Side-chain replacements in a nanobody modelled against a DUF7674 family protein

The target was a DUF7674 family protein from Micromonosporaceae, possibly one domain of it: MTTETEFVQAFVDRFPVLRPDYDDHVEDMGELLPHVIFGVGEGFTDRIVDAYLGDDDPLDWRSVLMFFEEHFDRGDRGIDEVLVTSFLDRLPWSNQPGYDLVDQLPEQLRTRFDLLRPTAGATRDS

The starting nanobody, numbered sequentially rather than by an antibody scheme, was: DVQLQASGGGSVQAGGSLRLSCVASQNLSSNDLVGWYRQVPGSQRERVALIFLFFINYAGSVEGRFTISRDNAKNSIYLQMNNLKPEDSAVYYCRAKRRDSYWGQGTQVTVSS

Predicted structure:
Amino acid sequence: MTTETEFVQAFVDRFPVLRPDYDDHVEDMGELLPHVIFGVGEGFTDRIVDAYLGDDDPLDWRSVLMFFEEHFDRGDRGIDEVLVTSFLDRLPWSNQPGYDLVDQLPEQLRTRFDLLRPTAGATRDS
Amino acid sequence: DVQLQASGGGSVQAGGSLRLSCVASQNLSSNDLVGWYRQVPGSQRERVALIFLFFINYAGSVEGRFTISRDNAKNSIYLQMNNLKPEDSAVYYCRAKRRDSYWGQGTQVTVSS
């Protein structure tokens, strides 16, 4: 088991509302694939953005961001790569709902996000 | 909706090679999960290989022998299968996943000893 798989398991243990999504992913893929569970459409990243946009969502997005910050940039390349490529780089663009979540990113995550998107106002079409 | 058409299956001797192709009816991007799965009758469908963004993943049983690739300009997904073994015999399905999953009709691969 890799450290990024242990990170995802710790994440789901900390935020048990995500357990059904985790279980569906493992059933579908046959194992936990950290980049996929975060970055695929309607994966964890989209779920977090949805929680930010919703009212009274059982997923506490503020605590999620703090959990990610606590694990980010701690010398574990596997965890950092998941958070950079499958979370930060998958956040909404400035012309999409939920972009304001970027303003809520803690310091280390925001610093890395700014390196990924150095041009303000850029849009992405999938 | 995306329609997927898989082809390239057939019968080969152990140690042989096959190349599977899958053509999508719509443009695919690197943000779409694409992959190949296989199924033996009476068993669950299992992941063989997938591509998501820059990430490529193989089932351990095929790593080093199979290579997945994609050509987004041709809306196509490929699986190069080398050094085939009898246990690779199955119906192989291509998949594309955005919000929903779309599956090809399957193509039979039969490897004789």

All structures and binding outcomes here are computed predictions, with no measurements behind them.

1. Adding F55A to the binder made no appreciable difference to predicted binding. F55, in CDR2, had rested against H35 and V36 on a target helix, whereas alanine kept no lasting contact. Elsewhere, binder N31 gained a hydrogen bond to target R90, and binder R47 lost its packing against target E31. The ring appeared dispensable, and the starting design remained the running best.

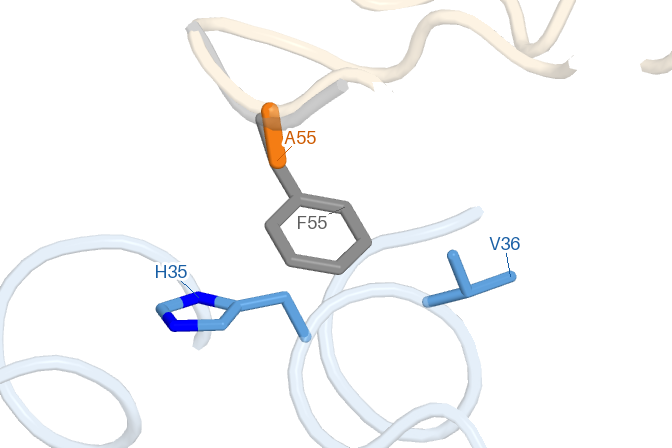
F55A is shown near target H35 and V36, with the old side chain gray, the new one orange and target residues blue. In every panel, a dashed line is a polar contact in that particular model; the text counts only contacts that most of the models share.

2. On a quick pass, N31H + L33A seemed binding-neutral in the model. In CDR1, N31 had only grazed target R90 and R124; H31 leaned on R90 and made a main-chain hydrogen bond with target G41. Shortening binder L33 gave up its hydrophobic contact with target V36, while binder L50 picked up target M29. Gains and losses may have cancelled, and neither replacement was kept.

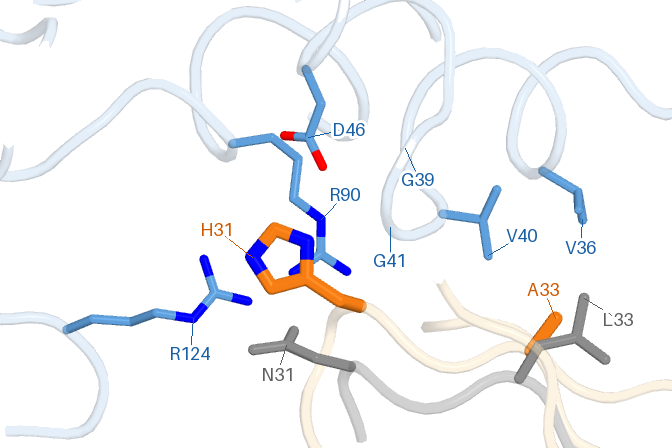
N31H + L33A is shown with target V36, V40, G41 and R90.

3. F52V was expected to weaken binding. The F52 ring, in CDR2, had covered target H35, V36, G39 and V40, where a helix runs into a loop. With valine, the binder could not be placed reliably. Glycine leaves room for a flat ring to approach the backbone, and a short, branched side chain probably could not span that surface. F52 was retained.

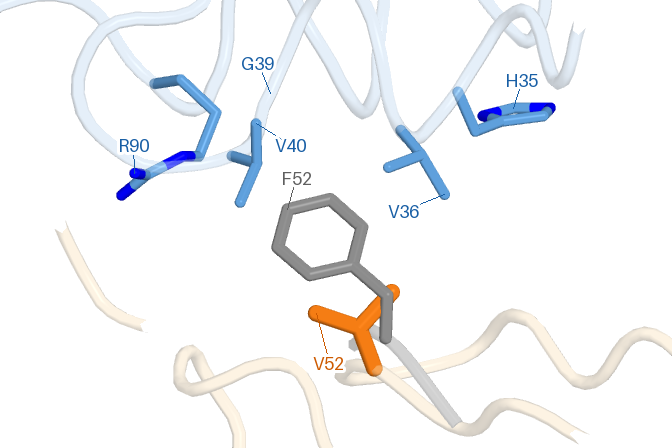
F52V, laid onto the earlier design's pose, is shown with target H35, V36, G39 and V40.

4. The F52V + R95N variant was predicted to engage the target far less strongly than the running best, and was discarded. Besides losing the ring, it removed the salt bridge between R95, in CDR3, and target D28. Its placement was again uncertain. Because the drop exceeded that for F52V alone, the arginine probably made a contribution that the shorter, uncharged asparagine could not supply.

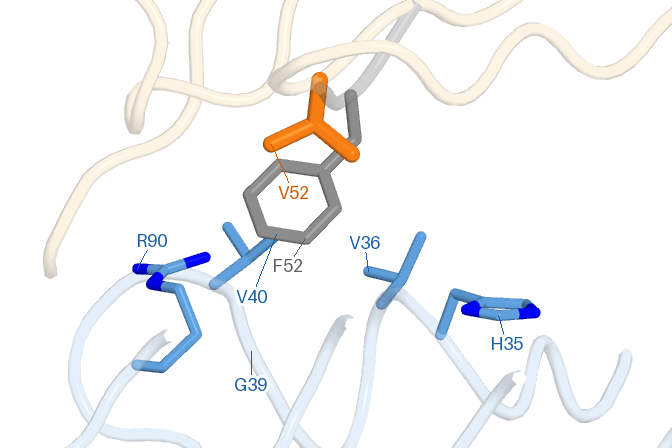
F52V is shown with target H35, V36, G39 and V40.

5. The computed effect of F52N + K97V on binding was strongly detrimental. A small polar amide replaced the ring on the largely nonpolar patch around target V36, and CDR3 lost a lysine that had just brushed target V40. No dependable arrangement of the complex emerged. Loss of the ring was a likely cause, although K97V may have contributed, and neither was kept.

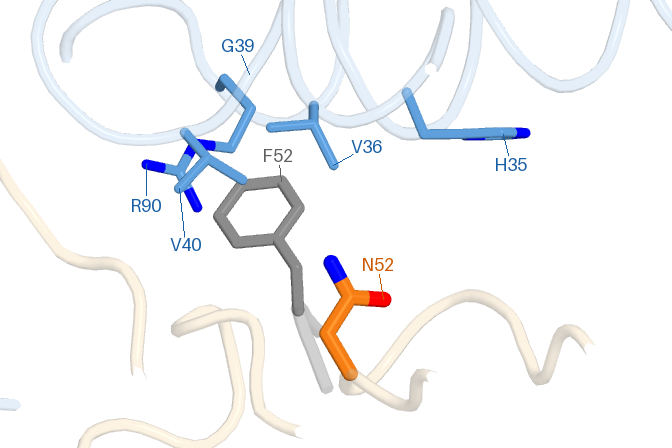
F52N is shown with target H35, V36, G39 and V40.

6. After R95W + R98H, the binder showed a predicted loss in affinity relative to the running best. R95 had paired with target D28, while R98, also in CDR3, had only skimmed target G41. The variant could not be positioned with confidence and was dropped. Tryptophan offers bulk but no positive charge, so the missing salt bridge was a plausible, though not isolated, cause.

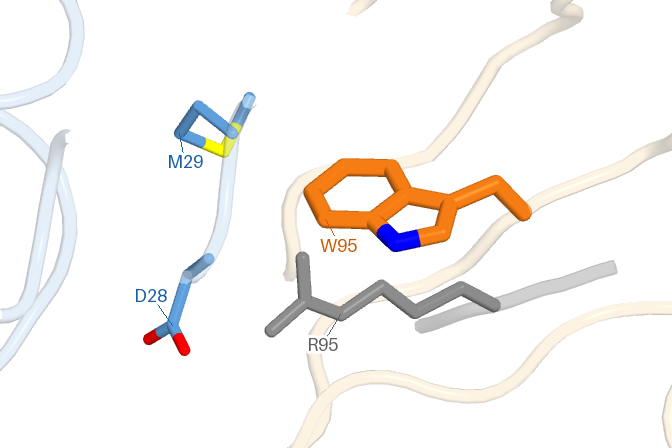
R95W is shown with target D28 and M29.

7. Adding N31W + F52L to the binder made predicted binding weaker. Tryptophan put a bulky ring where N31 had lain near target R90 and R124, and leucine preserved hydrophobicity at position 52 without the flat face. The resulting complex was too uncertain to interpret. Together with F52V, this suggested that hydrophobicity alone was insufficient, although W31 may have shared responsibility. The starting design stood.

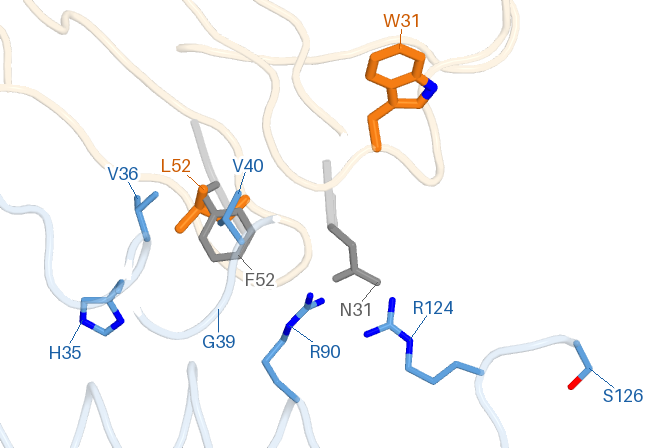
N31W + F52L is shown with target H35, V36, G39, V40, R90 and R124.

8. At first pass, N31R + R99N seemed to help modelled binding. The long R31 side chain reached the backbone of target D89 with a hydrogen bond and lay along target R90, despite the like charges of R90 and R124. In CDR3, N99 stayed against target E42 but gave up the salt bridge, which may have been worth little if exposed to solvent. The two effects were not separated, and the pair became the running best.

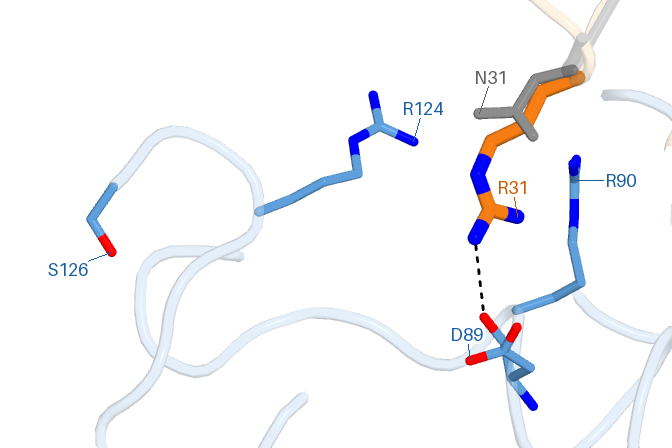
N31R is shown with target D89, R90 and R124.

9. F52D + L53I was expected to weaken binding severely. Aspartate put a short, charged group in place of the ring that had covered target V36 and V40, and the model found no trustworthy placement. Binder L53 had been only marginally in contact with target T85. The cost of burying a carboxylate at position 52 therefore seemed the likelier explanation, and the variant was set aside.

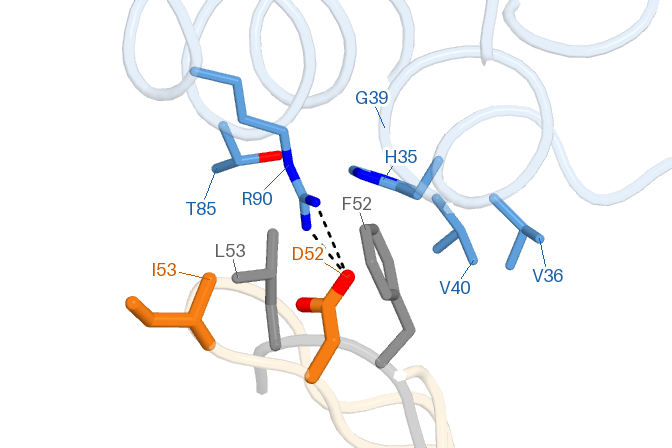
F52D + L53I is shown with target H35, V36, G39, V40 and T85.

10. The F54I + F55V variant was predicted to engage the target about as strongly as the running best. In CDR2, I54 met target E81 where F54 had met target T85, and V55 maintained the contact with target H35. Smaller nonpolar side chains thus appeared adequate here, in agreement with F55A. Neither replacement was carried forward.

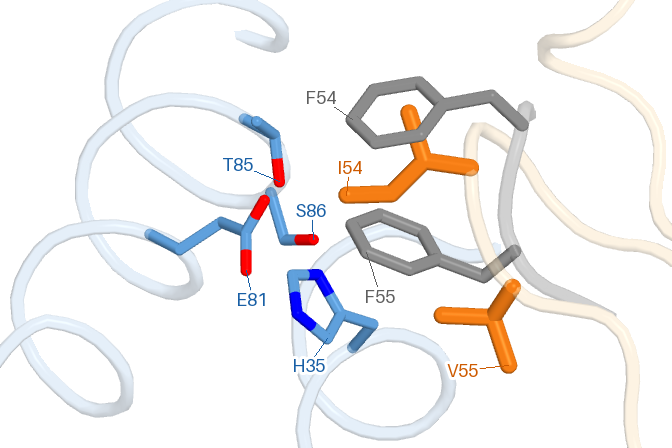
F54I + F55V is shown with target H35, E81 and T85.

11. The modelled effect of R98L + N99T on binding was detrimental. L98 remained at the fringe of target G41, much as R98 had, and T99 sat against target E42 as N99 had. These nearly unchanged contacts did not explain the result, although removing a positive charge near an acidic surface may have mattered. R98 and N99 stayed.

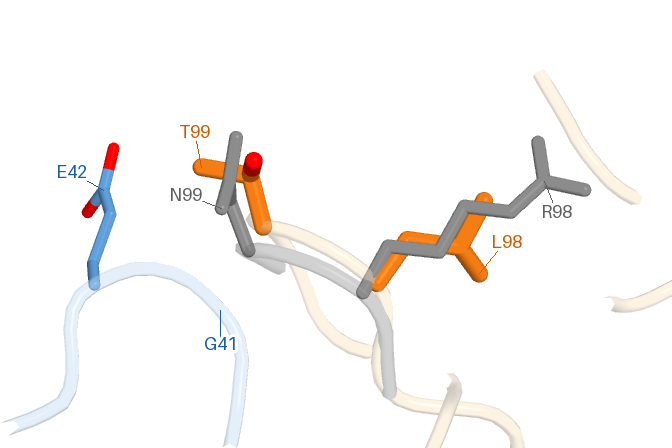
R98L + N99T is shown with target G41 and E42.

12. After F52Y, the binder showed a predicted gain in affinity over the running best. Tyrosine preserved the ring's contacts with target H35, V36, G39 and V40 and added a hydrogen bond to the G39 backbone. The gain came even though binder R31 lost its bond to target D89. The hydroxyl probably satisfied an available backbone group without disturbing the packing, and Y52 was carried forward.

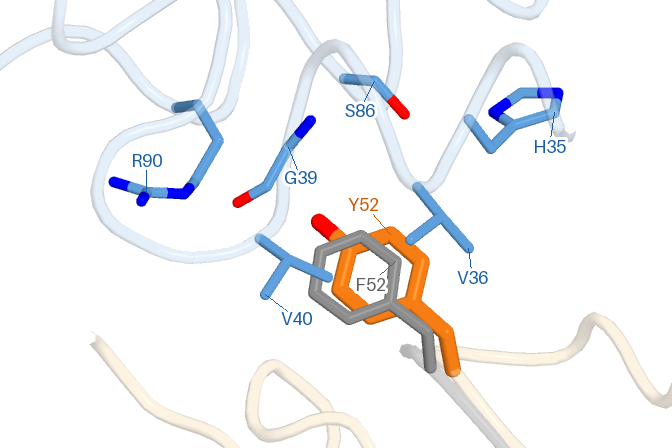
F52Y is shown with target H35, V36, G39 and V40.

13. Adding L33M + L53N to the binder made predicted binding tighter. Binder M33 kept leucine's contacts with target M29 and V40 but released V36, which binder F55 now reached. N53, like L53, only grazed target T85, and binder R31 lost a hydrogen bond to the T85 backbone. The contacts gave no clear reason for the gain, though flexible methionine may have fitted better. Both replacements joined the running best.

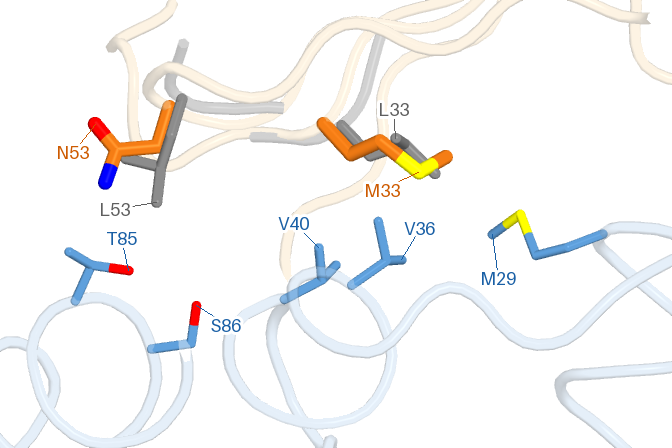
L33M + L53N is shown with target M29, V36, V40 and T85.

14. On a quick pass, F55E + R95F seemed to hurt modelled binding badly. E55 withdrew from target L33 and V36, and F95 traded the D28 salt bridge for contact with target M29. Binder K97 took over the pairing with D28, but binder R47 and Y52 lost their hydrogen bonds to the target backbone. Either a charge beside the nonpolar patch or the missing arginine could have unsettled the interface, and neither replacement was kept.

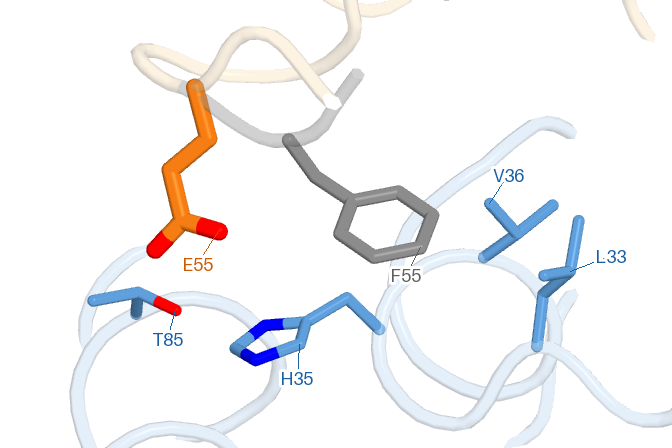
F55E is shown with target L33, H35, V36 and T85.

15. F55Y + N57S was expected to improve binding. Y55 kept the ring's contacts with target L33, H35 and V36, and S57, also in CDR2, stayed against target L33. Neither added a hydrogen bond, but binder R47 and L50 now closed in on that same leucine. The smaller serine may have allowed snugger packing around it, although the replacements were not examined separately. This variant became the running best.

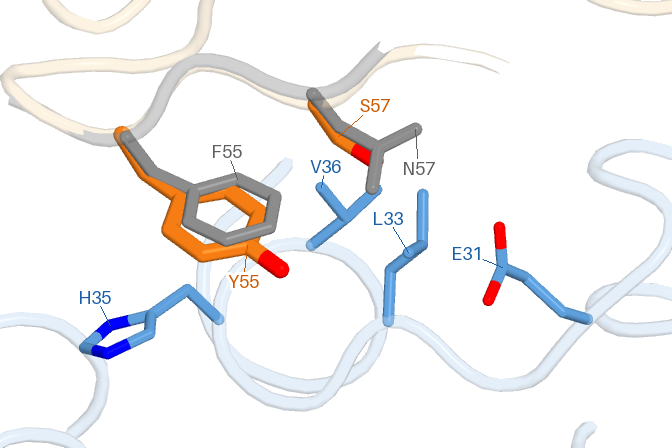
F55Y + N57S is shown with target E31, L33, H35 and V36.

16. The Y55L + R95S variant was predicted to engage the target far less strongly than the running best. L55 retained only target H35, and S95 made no lasting contact in place of the D28 salt bridge. The binder shifted, with its R47 and L50 leaving target L33 and R47 losing its bond to the M29 backbone. Since position 55 had earlier tolerated smaller residues, R95S was the stronger suspect. The variant was discarded.

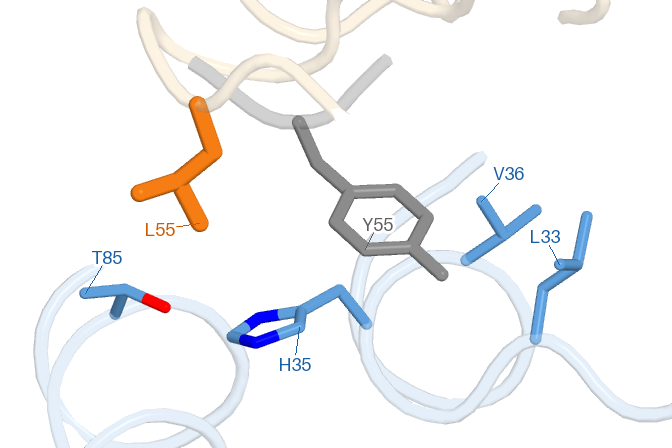
Y55L is shown with target L33, H35 and V36.

17. The computed effect of Y52H + Y58W on binding was strongly detrimental. H52 still touched target G39 and V40 but lost H35, V36 and the hydrogen bond. W58, in CDR2, gave up a faint contact with target E31. The binder moved, and its R98 lost a main-chain hydrogen bond with target G41. Histidine's smaller, more polar ring was probably a poor substitute for tyrosine, and neither replacement was adopted.

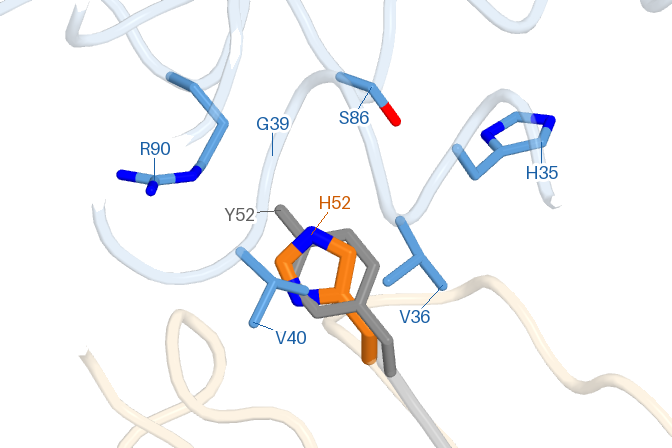
Y52H is shown with target H35, V36, G39 and V40.

18. After N53S + N99R, the binder showed a predicted loss in affinity relative to the running best. R99 restored the salt bridge with target E42, while S53 lost the light contact with target T85 and binder Y55 slipped off target V36. As in variant 8, the design with this salt bridge fared worse, though a second replacement was involved both times. The running best was unchanged.

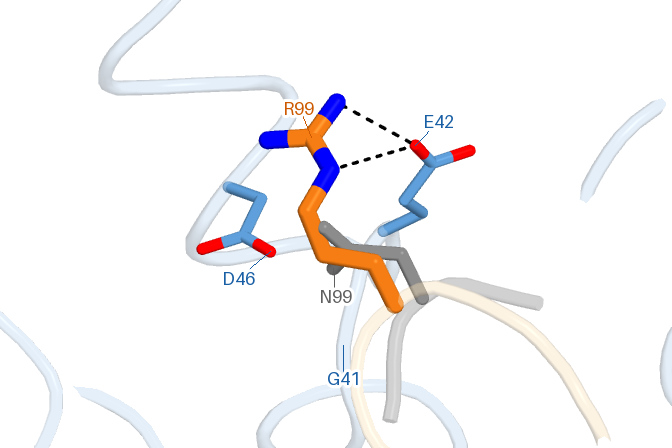
N99R is shown with target G41, E42 and D46.

The best design overall was variant 15, carrying N31R + L33M + F52Y + L53N + F55Y + N57S + R99N. It was predicted to bind far better than the starting design, with a confidently modelled interface.

Its sequence was: DVQLQASGGGSVQAGGSLRLSCVASQNLSSRDMVGWYRQVPGSQRERVALIYNFYISYAGSVEGRFTISRDNAKNSIYLQMNNLKPEDSAVYYCRAKRNDSYWGQGTQVTVSS

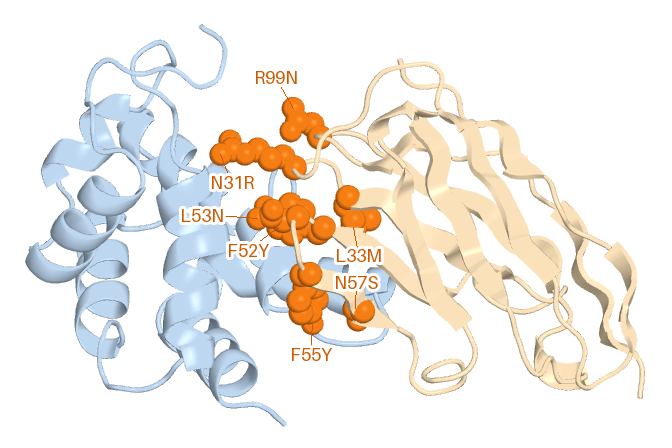
The whole final complex is shown with the target pale blue, the binder pale orange and the side chains that differ from the start as orange spheres.

The predictions favored a large, flat ring at binder position 52, covering target H35, V36, G39 and V40, with tyrosine preferred, probably for its bond to the G39 backbone. They also favored arginine at binder position 95, opposite target D28: every variant that replaced it fared worse, although each carried a second replacement. Around these, binder M33, L50, Y55 and S57 covered the nonpolar surface of target M29, L33, V36 and V40, with position 55 more forgiving of size than position 52. Framework R47 paired with target E31 and the M29 backbone, and framework Y37 hydrogen-bonded to D28; neither was varied.

At the edges, the favored design had R31 bonded to the backbone of target D89, R98 making a main-chain bond with target G41, and a neutral N99 beside target E42. The predictions argued against small, aliphatic or charged side chains at binder position 52, against removing the charge at position 95, and against assuming that a salt bridge to E42 would improve binding.